# Tuning a minibinder against the PLEKHH1 PH domain

The target was the PH domain of human pleckstrin homology domain-containing family H member 1.

Target sequence: KPTVKGWLTKVKHGHSKVVWCALVGKIFYYYRSHEDKRPLGCLPVRDAHIEEVDRSCDSDEDYEAGGTRRLLSSHCTLVIHPTEHSPTYLLIGTKHEKDTWLYHLTVAAG

Starting minibinder: GLSIEQELKRLKADYARAKARAAAAGDYDLVRRHLEAFVRAEPRILRRHGLRSLTEDEEDDDD

Backbone model:
Amino acid sequence: KPTVKGWLTKVKHGHSKVVWCALVGKIFYYYRSHEDKRPLGCLPVRDAHIEEVDRSCDSDEDYEAGGTRRLLSSHCTLVIHPTEHSPTYLLIGTKHEKDTWLYHLTVAAG
Amino acid sequence: GLSIEQELKRLKADYARAKARAAAAGDYDLVRRHLEAFVRAEPRILRRHGLRSLTEDEEDDDD
């Protein structure tokens, strides 16, 4: 029984994919479709650090041409930093959705 | 024309409205389609203004 669920964009190595996500207890699951029983993958979030970076999307210090930054973004971005895995980036289309995911992910992380 | 900030703000607002309607209808496939459309539209706006998303997924080779 998921605490929060919905379509998000997951980013890994510059590769983005729209996935159906569900947080169940302390495990973040992601699926190809909301109707699939088998997830594409999962991520334990116990003791993870949850970082919000959407506010920095408007920062001019990332303005440099050819840099690794984003000057402007219409997405809200959360980063899950698990203790034993590489970070996972989530692009979230609305502030309301981002606030909801941030709250529940932070609670699950402990 | 609109500035890049105005175009992105409008895109986000349009997505938020479309997603809210589809979600209220319980139409999760439509929510997905709206999010996919949003994800595809953002890099086009950035490109028109001479910018490139570092998180953009490009299926083709970088040719």

Every structure and every effect on binding described here was computed rather than measured.

## The helices and their aromatic contacts

The first mutant combined Tyr15Asn and Glu36Asp. In the binder's first helix, Tyr15 had rested on target Gly93 and Thr94, while Glu36, in the second, had touched target Val18. The mutant was predicted to bind far more weakly than the parent sequence, with no reliable placement on the target. Both side chains became shorter, so lost packing was a plausible cause.

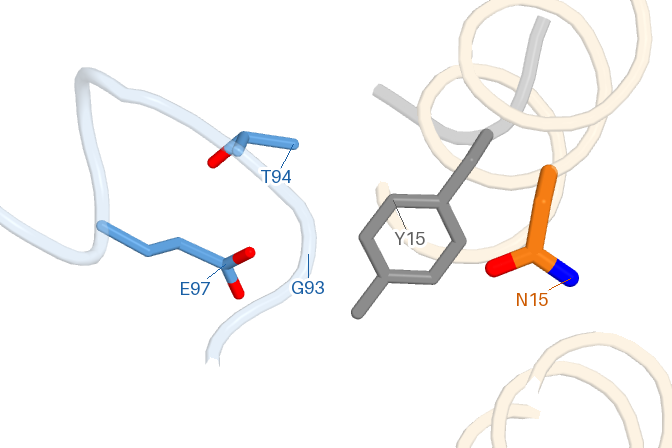
Tyr15Asn near target Gly93, Thr94 and Glu97, with the old side chain gray, the new one orange and target residues blue. These views use one predicted model apiece and draw its polar contacts as dashes; the text goes by what most predictions agree on, which may be fewer bonds.

Arg32Tyr changed a second-helix residue that lay against target Trp7. This mutation alone was expected to reduce affinity sharply, and left the new contacts uncertain. A rigid ring may have been unable to follow the tryptophan's surface as flexible arginine could.

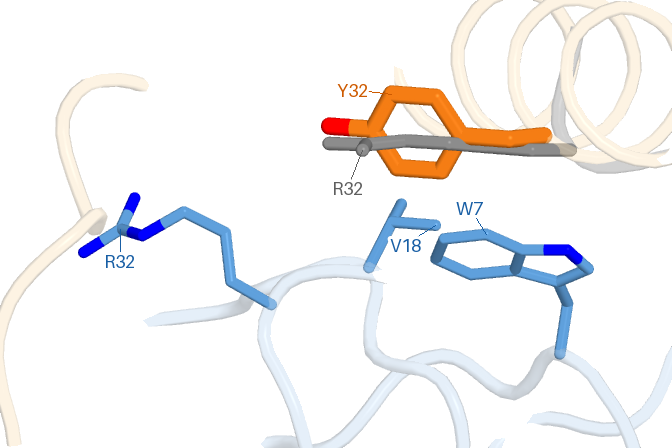
Binder Arg32Tyr beside target Trp7, Val18 and Arg32.

Arg32Val altered the same contact, alongside Leu54Gln in the binder's tail loop, where leucine had no consistent partner. The pair made a much poorer predicted binder that could not be placed with confidence. Valine may have been too short to cover target Trp7, though its effect was not isolated.

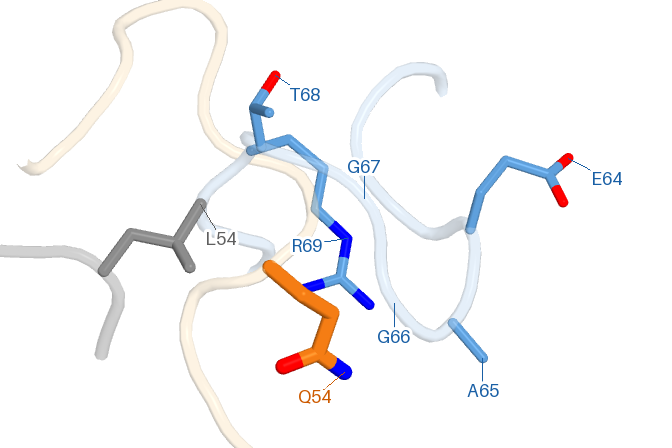
Leu54Gln laid onto the parent pose, near target residues Glu64 through Arg69.

Next came Ala16Leu with Tyr28Arg. Binder Ala16 had only grazed target Thr94, whereas Tyr28, in the second helix, had nestled against target Trp20 and His34 and hydrogen-bonded through its backbone to target Trp7. Predicted binding was far worse, and the pose was unresolved. Losing the aromatic ring was one possible reason; crowding by leucine was another.

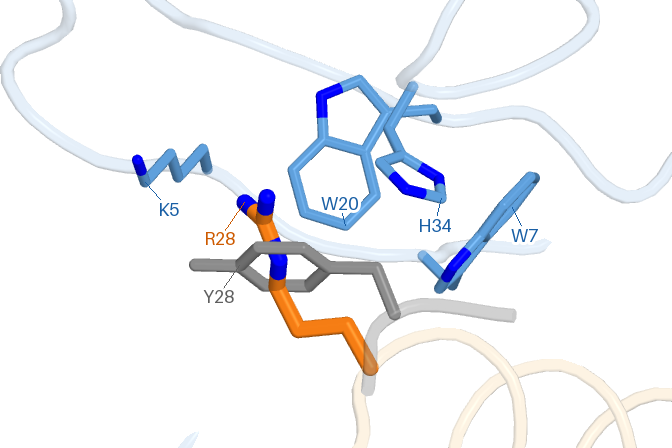
Tyr28Arg among target Lys5, Trp7, Trp20 and His34.

## Around the target's Leu71–His75 loop

Glu42Leu was paired with the tail mutation Leu54Pro. From the second helix, Glu42 had hydrogen-bonded to target Ser74, including its backbone, and His75. The combination was predicted to weaken binding greatly. No dependable pose emerged, but leucine's side chain could not have made those bonds, and proline may have restricted the tail.

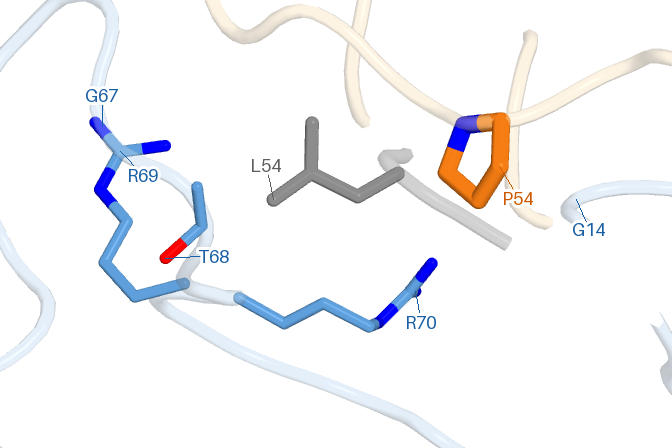
Leu54Pro laid onto the parent pose, near target Gly14 and Gly67 through Arg70.

Glu42Asp shortened that hydrogen-bonding side chain, while Glu5Arg replaced a first-helix contact with target Leu72. This mutant was predicted to bind worse, in an uncertain orientation. Either aspartate's shorter reach or the charge reversal could have been responsible.

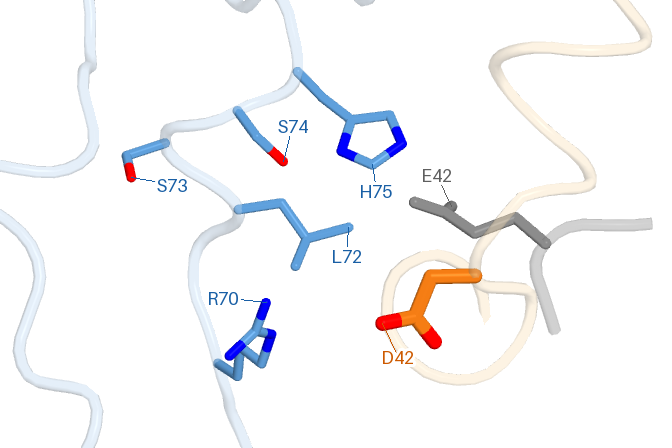
Glu42Asp beside target Arg70 and Leu72 through His75.

Glu5Asp revisited the contact with target Leu72, together with Ser53Gly at a tail position lacking a steady partner. The mutations were expected to reduce affinity. Without a trustworthy pose, reduced packing and a floppier tail remained only possible explanations.

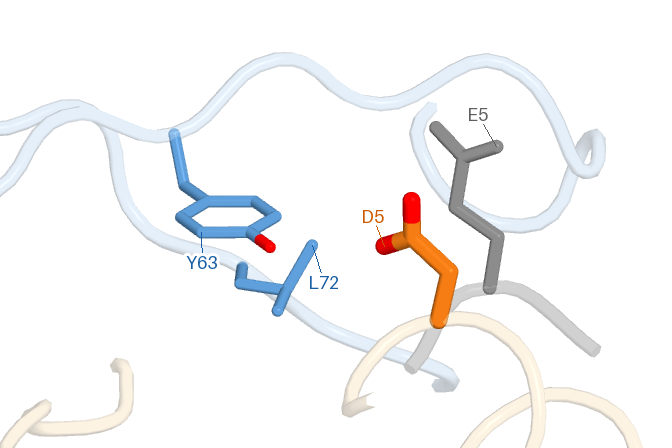
Glu5Asp near target Tyr63 and Leu72.

Leu54Thr and Asp57Leu both fell in the tail, where Leu54 had no regular contact and Asp57 brushed target Gly14 and His15. Predicted binding was essentially unchanged, and the parent sequence was kept. The pose shifted, with Thr54 skimming target His75 and Leu57 finding no lasting partner, suggesting an exchange of marginal contacts.

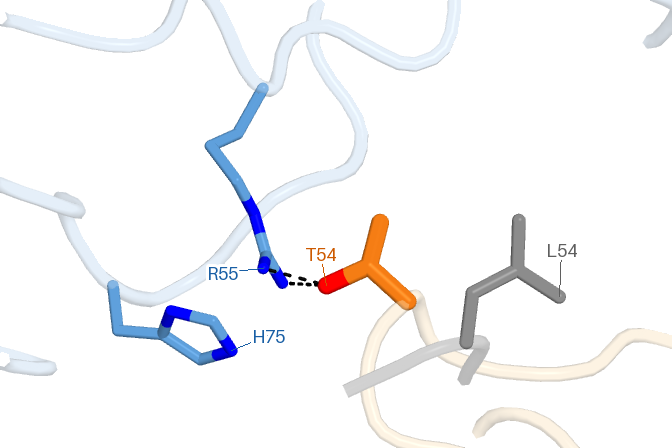
Leu54Thr near target Arg55 and His75, with the old binder laid onto the new pose.

Tyr28Glu and Glu42Gln changed the ring against target Trp20 and His34 and the acid bonded to target Ser74 and His75. The result was a poorer predicted binder with no clear docking position. Glutamine could still form hydrogen bonds in principle, but losing either the charge or the ring might have mattered.

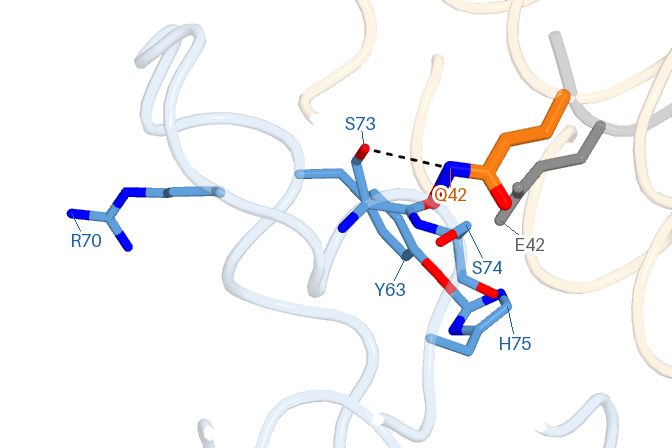
Glu42Gln with target Tyr63, Arg70 and Ser73 through His75.

Tyr15Thr came with Leu51Ile. The tyrosine had covered target Gly93 and Thr94, and the tail leucine had met target Leu71. This mutant was predicted to bind much more weakly, and its contacts were unresolved. Both replacements of Tyr15 thus hinted that its ring mattered, although neither was tested alone.

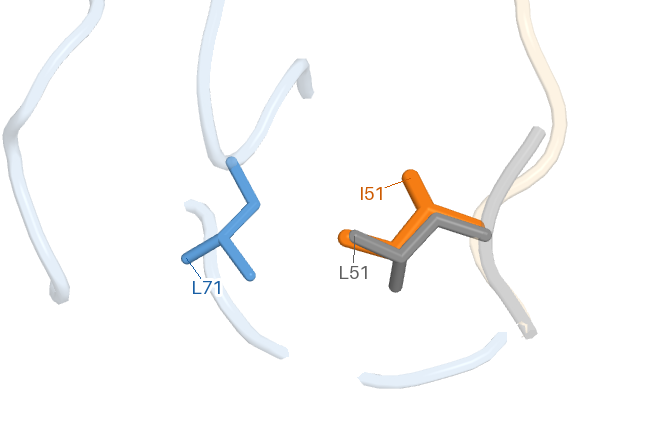
Leu51Ile laid onto the parent pose beside target Leu71.

Lys12Leu and Arg32Phe exchanged positive side chains for hydrophobic ones. Binder Lys12, in the first helix, had touched target Ser74 and hydrogen-bonded to its backbone; binder Arg32 had leaned on target Trp7. Expected affinity fell steeply, with no convincing pose. Leucine could not supply lysine's hydrogen bond, and phenylalanine may have shared tyrosine's difficulty at position 32.

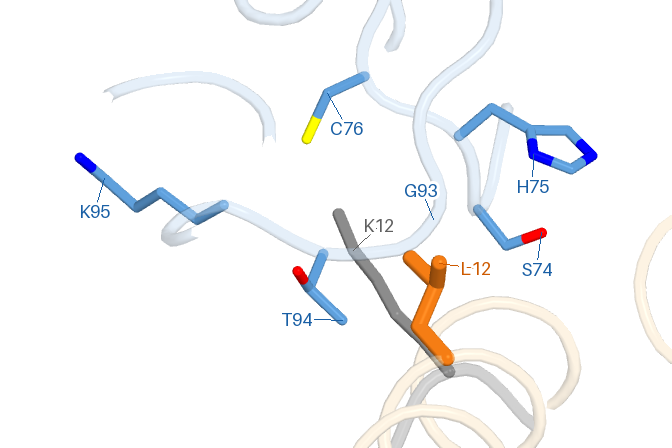
Lys12Leu laid onto the parent pose, near target Ser74 through Cys76 and Gly93 through Lys95.

Phe38Tyr was combined with Asp57Asn. In the second helix, Phe38 had sat against target Ser74 and His75, while Asp57 had lightly touched target Gly14 and His15. The mutant was predicted to bind more tightly and became the parent sequence. Tyr38 stayed against target His75 and hydrogen-bonded to target Ser74, although binder Glu42 lost its bond to that histidine. Asn57 merely grazed target Gly14. The added hydroxyl plausibly suited this polar loop, but removing the tail's charge could also have contributed.

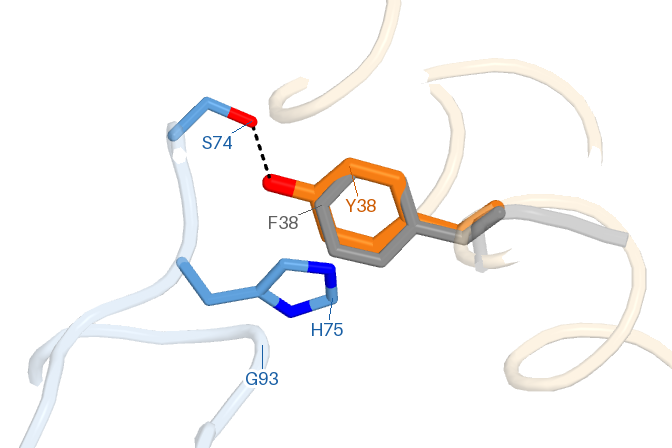
Phe38Tyr beside target Ser74, His75 and Gly93.

## Along the target's strands

Glu58Phe and Glu59Arg replaced tail acids that had no stable contacts. Together they were predicted to strengthen binding, and both were carried forward. Phe58 settled against target Lys17 and Val18, and the backbones of Arg59 and Asn57 hydrogen-bonded to that of target Ser16. Asn57 also bonded to the backbone of target Gly14. The tail appeared to have lined up along a strand, perhaps steadied by the new hydrophobic ring.

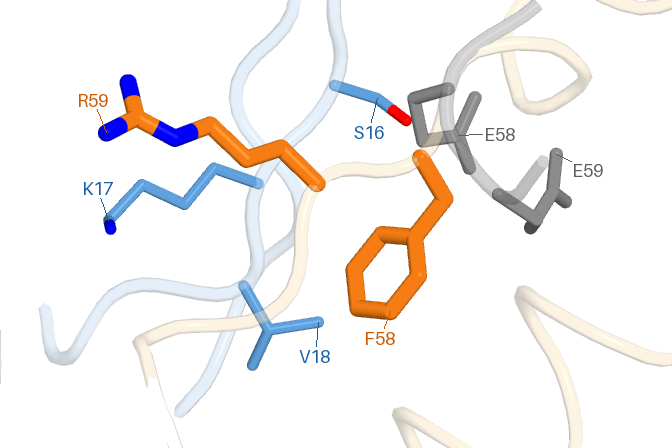
Glu58Phe and Glu59Arg alongside target Ser16, Lys17 and Val18.

Tyr28Met and Arg32Tyr returned to the binder residues covering target Trp7, Trp20 and His34. This mutant was predicted to bind far worse than the updated parent sequence, and could not be positioned reliably. That agreed with Arg32Tyr alone, leaving methionine's effect unknown.

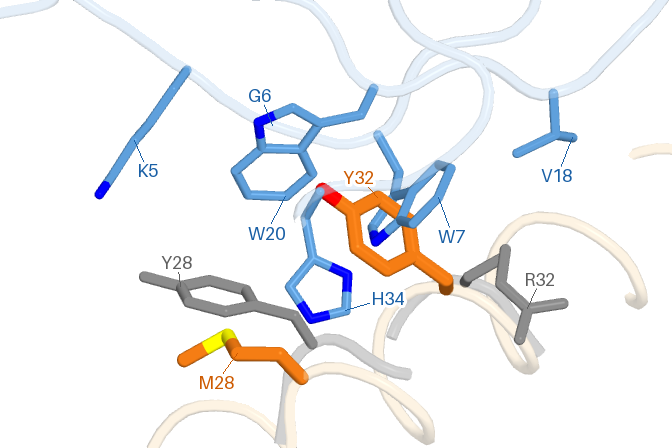
Arg32Tyr and Tyr28Met laid onto the parent pose, near target Trp7, Val18, Trp20 and His34.

Glu36Lys reversed the charge of the second-helix residue touching target Val18. It was expected to enhance affinity greatly and joined the parent sequence. Lys36 still touched that valine, while binder Lys12 lost its packing against target Ser74, so the contacts did not explain the gain. Electrostatics may have contributed, given the binder's very acidic tail.

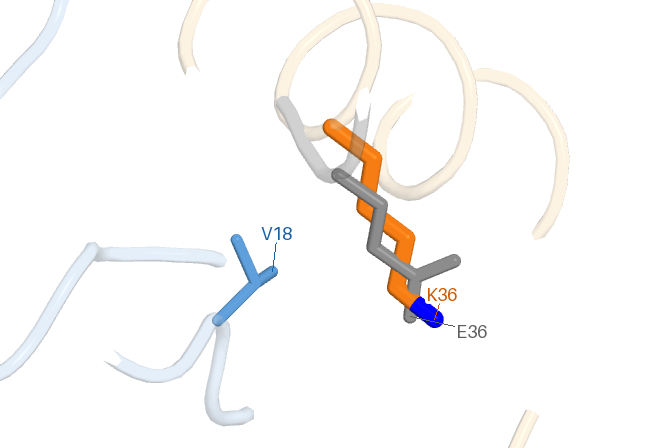
Glu36Lys next to target Val18.

Leu35Phe enlarged the neighboring residue, which had fitted against target Trp7, Leu8 and Val18. A much poorer predicted binder resulted. Phe35 kept those partners and added target Thr9, and binder Tyr38 and Phe58 gained contacts too. However, binder Val39 lost target Thr9, Arg52 lost target Leu71, and Leu54 lost its backbone hydrogen bond with target Leu72. The larger ring may have won local packing at the expense of the wider fit.

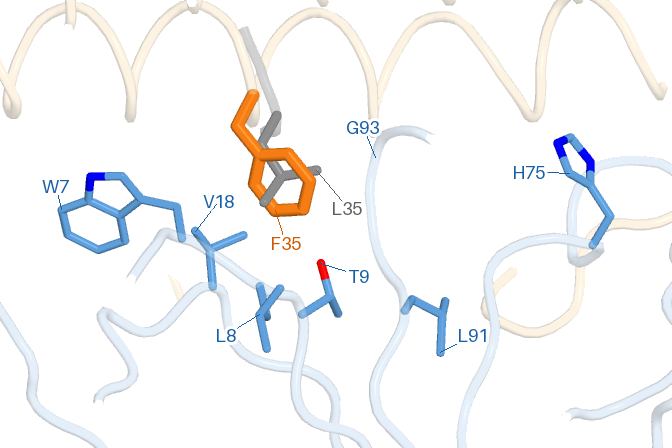
Leu35Phe among target residues including Trp7, Leu8, Thr9 and Val18.

## The target loops at Gly14 and Ser74

Asn57Glu changed a tail residue that had touched target His15 and hydrogen-bonded to the target backbone at Gly14 and Ser16. The mutation was predicted to weaken binding severely. The pose shifted, bringing Glu57 against target Leu71. Despite new contacts elsewhere, binder Phe58 left target Lys17 and Val18, and Arg59 lost its packing with target His15. A longer, charged side chain probably disrupted the tail's alignment with the strand.

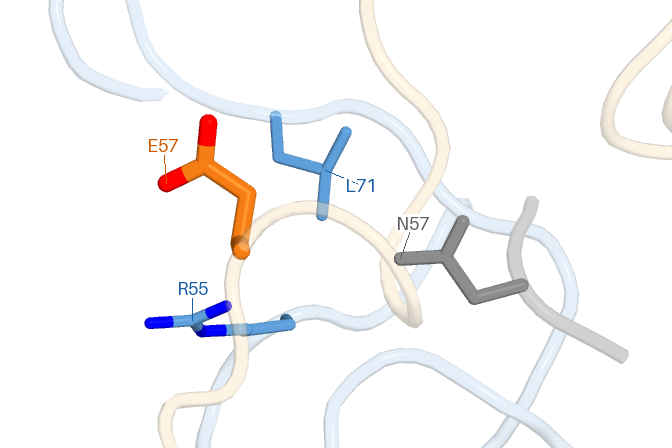
Asn57Glu near target Arg55 and Leu71, with the old binder laid onto the new pose.

Leu8Asn put a polar residue in the binder's first helix, where leucine had met target Ser74. Predicted affinity stayed about level, and the mutation was not retained. Asn8 touched the same serine, suggesting that this contact did not require a hydrophobic side chain.

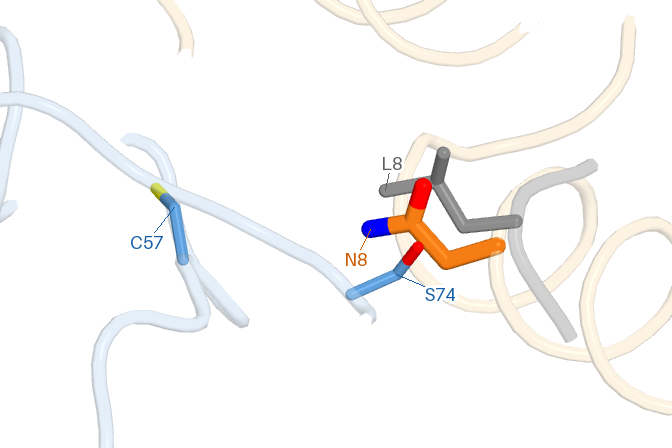
Binder Leu8Asn near target Cys57 and Ser74.

## The whole interface

The best design carried Glu36Lys, Phe38Tyr, Asp57Asn, Glu58Phe and Glu59Arg, and was predicted to bind far more tightly than the start, with a confidently modelled interface.

Final sequence: GLSIEQELKRLKADYARAKARAAAAGDYDLVRRHLKAYVRAEPRILRRHGLRSLTENFRDDDD

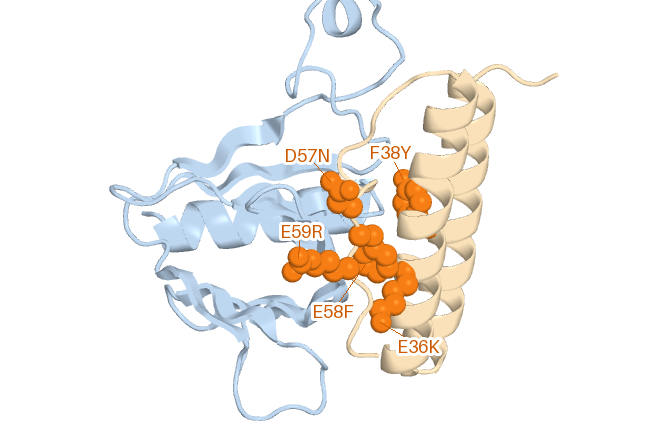
The final complex, with the target pale blue, the binder pale orange and side chains that differ from the start as orange spheres.

Against the target's Trp7 and Val18 surface, the predictions favored binder Arg32, Leu35 and Lys36: a medium-sized hydrophobic residue between long, positive side chains. Single mutations argued against tyrosine at 32, phenylalanine at 35 and glutamate at 36. Paired mutations suggested keeping the rings of binder Tyr15 and Tyr28.

Around target Ser74, the predictions favored hydrogen bonding from binder Lys12, Tyr38 and Glu42, although none was changed alone, while position 8 accepted either leucine or asparagine. In the tail, they favored neutral Asn57, aromatic Phe58 and Arg59 together, running along target Gly14 through Val18. Acidic side chains were best avoided in that stretch of the binder, most clearly glutamate at 57.